# Shaping a nanobody against EthD

A proline on a helix of the target, surrounded by side chains from two binder loops, is the landmark of this site. The target is the ethyl tert-butyl ether degradation protein EthD from Helotiales, and the binder is a nanobody.

Target sequence: MSLIVTVMYPKTETSTFDMDYYMKTHMPLVQEKWGSHGLKNWTVTKLDESGGYSVQALLWFESKEAWAKAGAAEGPTIMGDVPNFSSEQPLLVFGGEVERVV

Starting nanobody: EVQLVESGGGVVQPGGSLRLSCAASGFPFSVSAMYWYRQAAGIERELIASIASTGRTKYVDSVKGRFTISRDNSENTMYLQMNSLRAEDTGLYYCAAFLYSDDLGFELYWGQGTLVTVSS

Backbone model:
């Protein structure tokens, strides 16, 4: 069963997020490191900040098992890059897609 | 087992300097993001400085220009050089690492803290 990893970056009065770095450097790093570990595709959304978060990424993995291996193997490298674009550590939430209508 | 041990805290006069150390073990330090937080009495812990695995640093405005975060990956140690200290800098200083957790993805792991007191 495929897995969706939802990555949410908190918004506070003092938080910062560098979208240019995120899109030009961080997400290419994610693709480079996790692409061979079952990452199928991803999206990035700039959120309305009234909900307490500024940026969301959705990452589609082939399976929960693929994510577990990807996280253990390359997760430290990817999360070690976080201070380069965000003052806040992300919140990660996991789930499966129930249905999609396009 | 993840361990983070801070040292170097103490009592110093305003305008003085201190260097804090964080000895780390039990995780891949060289690829991990590392952080300094502080907690004054009656206040939530606040992030003050961060250092990416590549060595790039960020600071909150209140310490910018006075504090320098650094890391020595060969010794698994992070540092905080604190100059031009002010009474407002008094508090417990914690090192933290953002690490993989098998069941929860990623979370902050904390040291026990080292006390810095700036008083005349």

Every structure and every verdict on binding here comes from prediction, not measurement. Numbering runs sequentially along each chain and follows no antibody scheme.

The proline is the target's Pro83. The nanobody's CDR1 and CDR2 gather around it and nearby Gly80, while CDR3 reaches target residues from Trp67 to Pro90. Each step edits the incumbent, the best design so far.

## 1. A52S and F98L

The binder's Ala52 (CDR2) rests on Pro83, and its Phe98 (CDR3) lies against the target's Met79, Gln89 and Pro90. The calculation strongly disfavors the double edit. No reliable pose emerges. Either added polarity or the lost ring could spoil the packing.

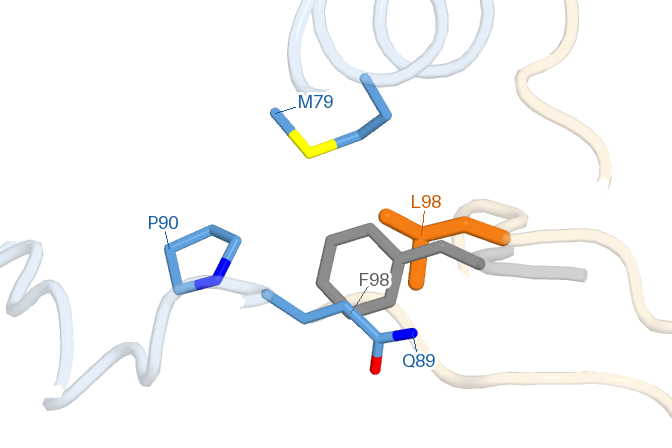
F98L beside Met79, Gln89 and Pro90, with the old side chain gray, the new one orange and target residues blue. These views use one predicted model apiece and draw its polar contacts as dashes; the text counts only contacts that most of the models share.

## 2. S53N

Ser53 in CDR2 sits against the target's Gly80, and their backbones share a hydrogen bond. The variant is expected to be a stronger binder and becomes the incumbent. Asn53 keeps both contacts and adds a hydrogen bond to the target's backbone at Thr77, probably because its amide reaches farther than a hydroxyl.

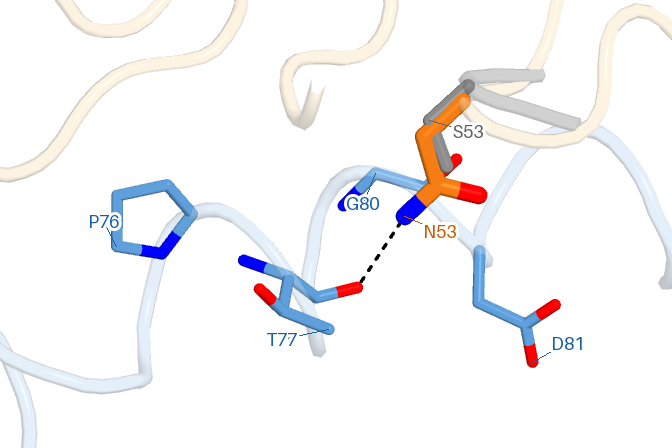
S53N beside target residues Pro76, Thr77, Gly80 and Asp81.

## 3. S32W

Ser32 in CDR1 only grazes the target's Pro76 and Gly80. With tryptophan, a much weaker binder is expected. The complex cannot be modelled confidently, and there may be no room for an indole so near the helix.

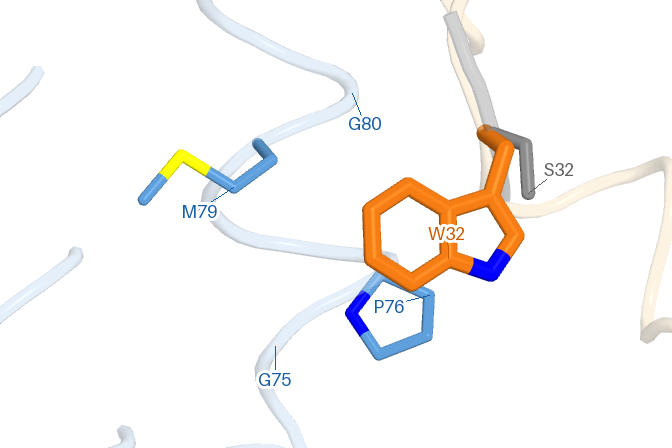
S32W laid onto the incumbent's pose, with target residues Gly75, Pro76, Met79 and Gly80.

## 4. N53T

The binder's Asn53 bonds to the target's backbone at Thr77 and Gly80. Threonine is heavily disfavored and leaves the pose uncertain. Shortness alone is an unlikely cause, since serine fits here; threonine's branch near the backbone may crowd Gly80.

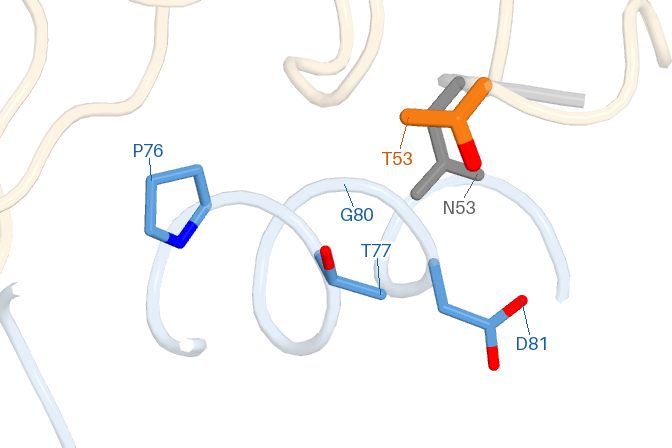
N53T beside target residues Pro76, Thr77, Gly80 and Asp81.

## 5. S50K and F98I

Ser50 in CDR2 touches Pro83, while the binder's Phe98 covers Met79, Gln89 and Pro90. Together the edits are expected to give a far weaker binder, with no dependable pose. A long, charged lysine may fit poorly against proline, or isoleucine may fail to replace a flat ring.

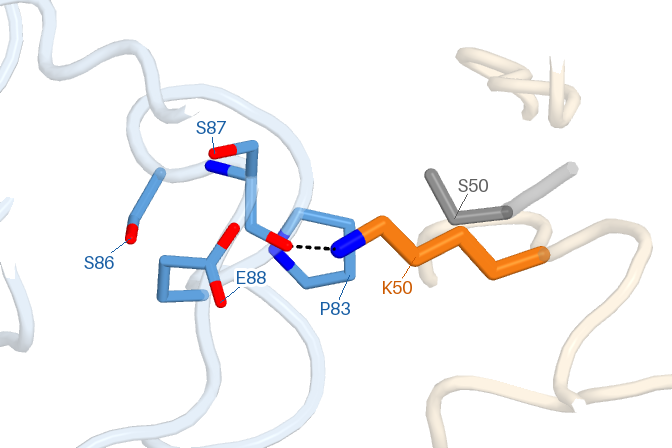
S50K beside target residues Pro83, Ser86, Ser87 and Glu88.

## 6. Y100R

Tyr100 in CDR3 lies over the target's helical Gly71 and Ala72. The calculation favors arginine, which is carried forward. Arg100 retains that packing and hydrogen-bonds to the backbone of the target's Ala68. Elsewhere, binder Leu47 meets Ser87, and binder Leu104 touches Lys64 and forms a backbone hydrogen bond with Trp67. Arginine's long stem and polar tip plausibly help seat the loop.

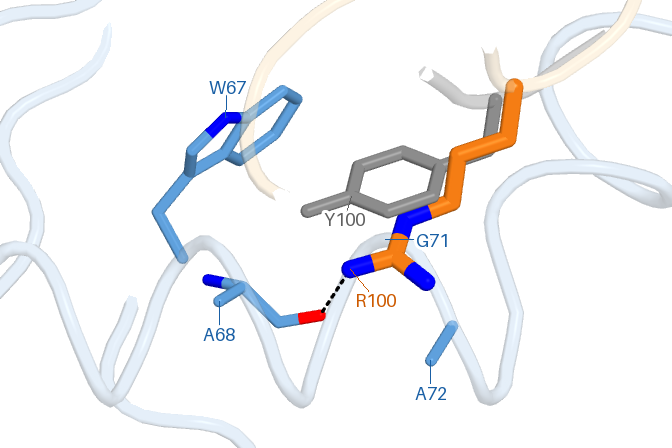
Y100R beside target residues Trp67, Ala68, Gly71 and Ala72.

## 7. Y35K

Tyr35 in CDR1 contacts the target's Pro83 and Gln89. Lysine is disfavored by a wide margin. It hydrogen-bonds to Gln89, but the packing disappears, as does the bond from framework Tyr37 to Gln89. A flexible chain apparently cannot stand in for the ring.

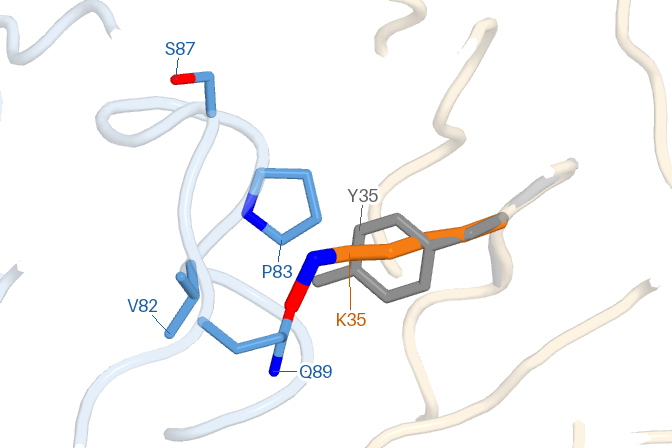
Y35K beside target residues Val82, Pro83, Ser87 and Gln89.

## 8. A33V

Ala33 in CDR1 nestles against the target's Gly80 and Pro83. The valine variant is expected to bind much more weakly. It has no trustworthy pose, and two extra methyl groups probably overfill the space.

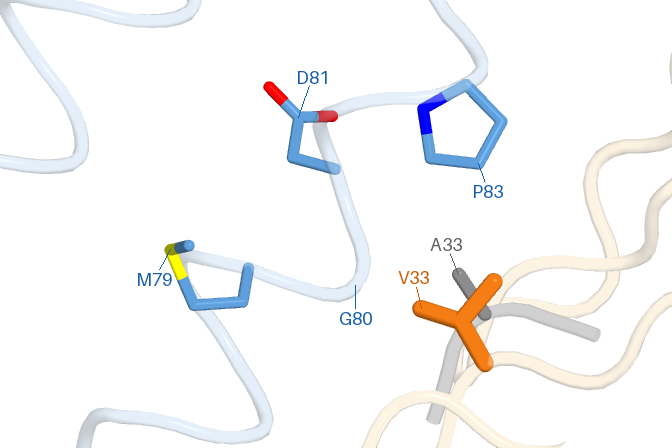
A33V beside target residues Met79, Gly80, Asp81 and Pro83.

## 9. R100F

The binder's Arg100 covers Gly71 and Ala72 and bonds to Ala68. Phenylalanine is disfavored, so arginine stays. The ring touches all three and Trp67, but the hydrogen bond goes, along with binder Leu47's contact with Ser87. Since tyrosine also trails arginine, reaching the backbone seems to matter more than aromatic packing.

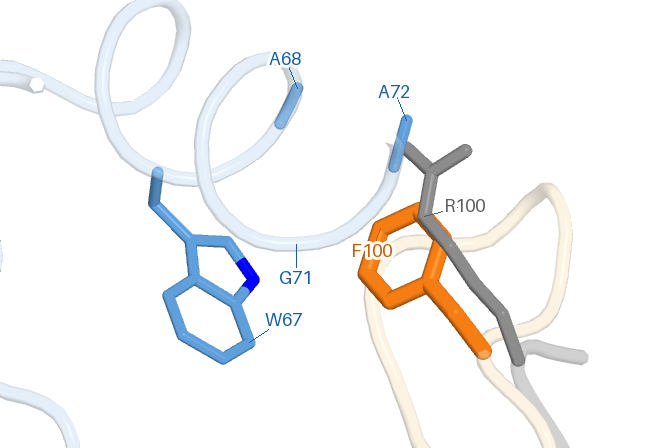
R100F beside target residues Trp67, Ala68, Gly71 and Ala72.

## 10. P28F

Pro28 in CDR1 leans on the target's Pro76. Predicted binding is essentially unchanged, and the incumbent stands. Phe28 finds no lasting contact, which suggests that the proline's contact contributes little.

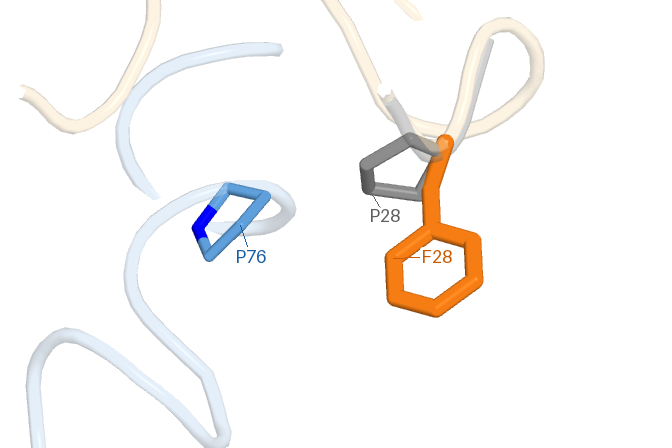
P28F near the target's Pro76.

## 11. P28M and S50F

The binder's Pro28 and Ser50 touch Pro76 and Pro83, respectively. This pair is strongly disfavored. Met28 makes no consistent contact, while Phe50 presses on Pro83 and Asn84. The binder loses the contacts of Leu47 with Ser87 and Ala52 with Pro83, plus Asn53's bond to Thr77. Because position 28 tolerates phenylalanine, bulk at 50 is the likelier cause, though it is not tested alone.

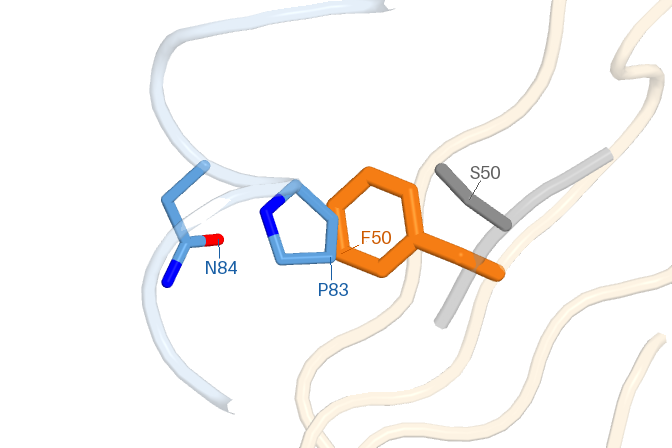
S50F beside target residues Pro83 and Asn84.

## 12. F98H

The binder's Phe98, set against Met79, Gln89 and Pro90, now changes by itself. A far weaker binder is expected. His98 touches the same residues, and Arg100 even gains packing against Ala68, so the contacts do not explain the result. Perhaps the methionine and proline need a less polar partner.

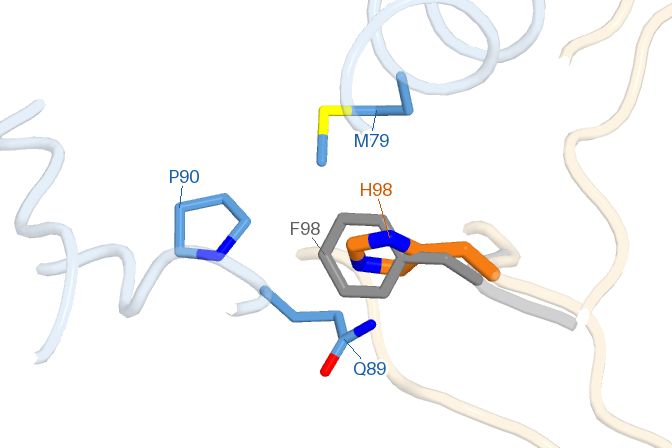
F98H beside target residues Met79, Gln89 and Pro90.

## 13. T54D and G105N

Thr54 in CDR2 hydrogen-bonds to the target's Asn84, and Gly105 in CDR3 just brushes Phe94 on a target strand. The calculation favors the pair, and both edits join the incumbent. Asp54 keeps the bond despite the like charge of the target's nearby Asp81. Asn105 packs against Phe94, and binder Arg56 gains a hydrogen bond to Tyr21. These additions may outweigh the repulsion, but neither edit can be credited separately.

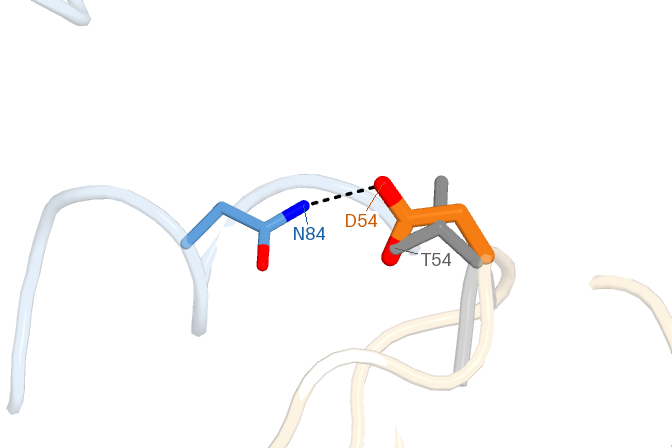
T54D beside the target's Asn84.

## 14. L108F

Leu108 in CDR3 rests against the target's Gln89. Phenylalanine is expected to make a weaker binder. It still touches Gln89, and binder Asp103 gains contact with Ala68. However, Gln89 loses its packing with Tyr35 and its bond to Tyr37, and Arg56 releases Tyr21. The larger ring probably disturbs the arrangement around the glutamine.

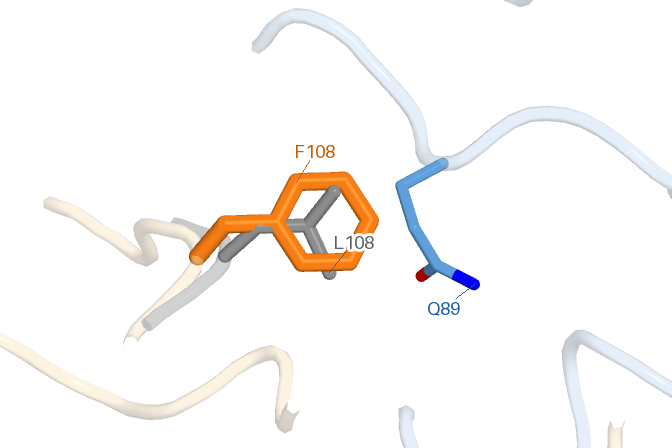
L108F beside the target's Gln89.

## 15. D54K and F106N

The binder's Asp54 bonds to Asn84 near Asp81, and its Phe106 (CDR3) lies against Gly75, Met79 and Leu92. The combination is sharply disfavored and yields no reliable pose. Lysine should relieve the charge repulsion, so losing the hydrophobic ring is the more plausible cause, although the effects cannot be separated.

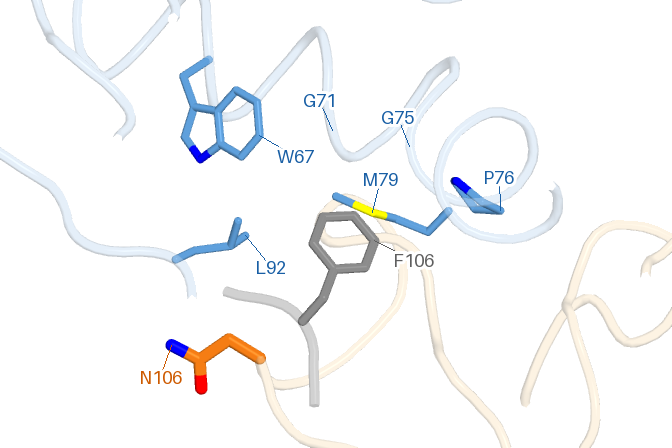
F106N laid onto the incumbent's pose, with target residues including Gly75, Met79 and Leu92.

## 16. S32T

The binder's Ser32 lightly touches Gly80. The calculation has no real preference, so serine remains. Threonine makes the same marginal contact, suggesting room for a methyl group where tryptophan is too much.

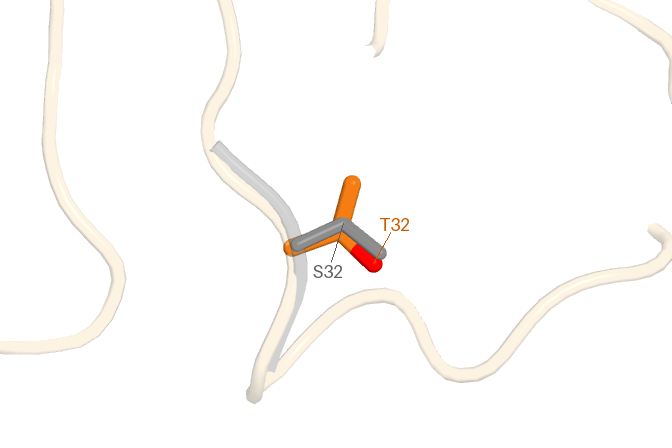
S32T, with no target residue close enough to be drawn.

## What this target wants

The best design carries S53N, T54D, Y100R and G105N. Its interface is confidently modelled, and it is expected to be a much stronger binder than the start.

Final nanobody: EVQLVESGGGVVQPGGSLRLSCAASGFPFSVSAMYWYRQAAGIERELIASIANDGRTKYVDSVKGRFTISRDNSENTMYLQMNSLRAEDTGLYYCAAFLRSDDLNFELYWGQGTLVTVSS

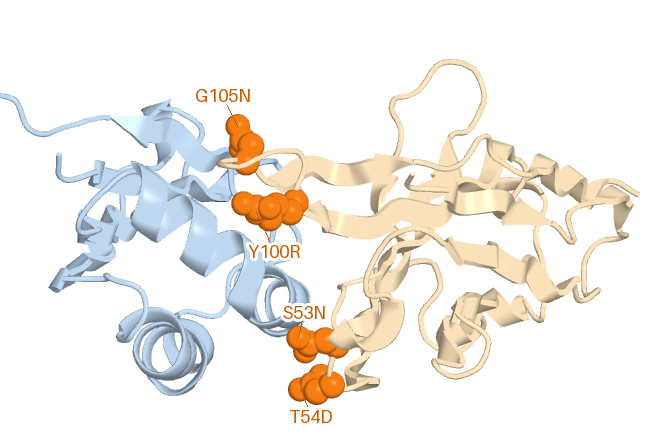
The final complex, with the target pale blue, the binder pale orange and side chains that differ from the start as orange spheres.

The predictions favor a close fit around the target's Gly80 and Pro83, with alanine at binder position 33 and, on less direct evidence, small residues at 50 and 52. They reward side chains that hydrogen-bond to the target's helical backbone, namely Asn53 and Arg100. Against the target's Met79 they favor nonpolar rings: Phe98 and probably Phe106. Around its Gln89, they prefer the binder's Tyr35, Tyr37 and Leu108 arrangement intact. Asp54 and Asn105 are favored as a pair, while position 28 appears permissive.

By the same predictions, the things to avoid are added bulk at 33 or 108, a very large residue at 32, threonine at 53, an aromatic in place of Arg100, and trading the rings at 35 or 98 for more polar side chains.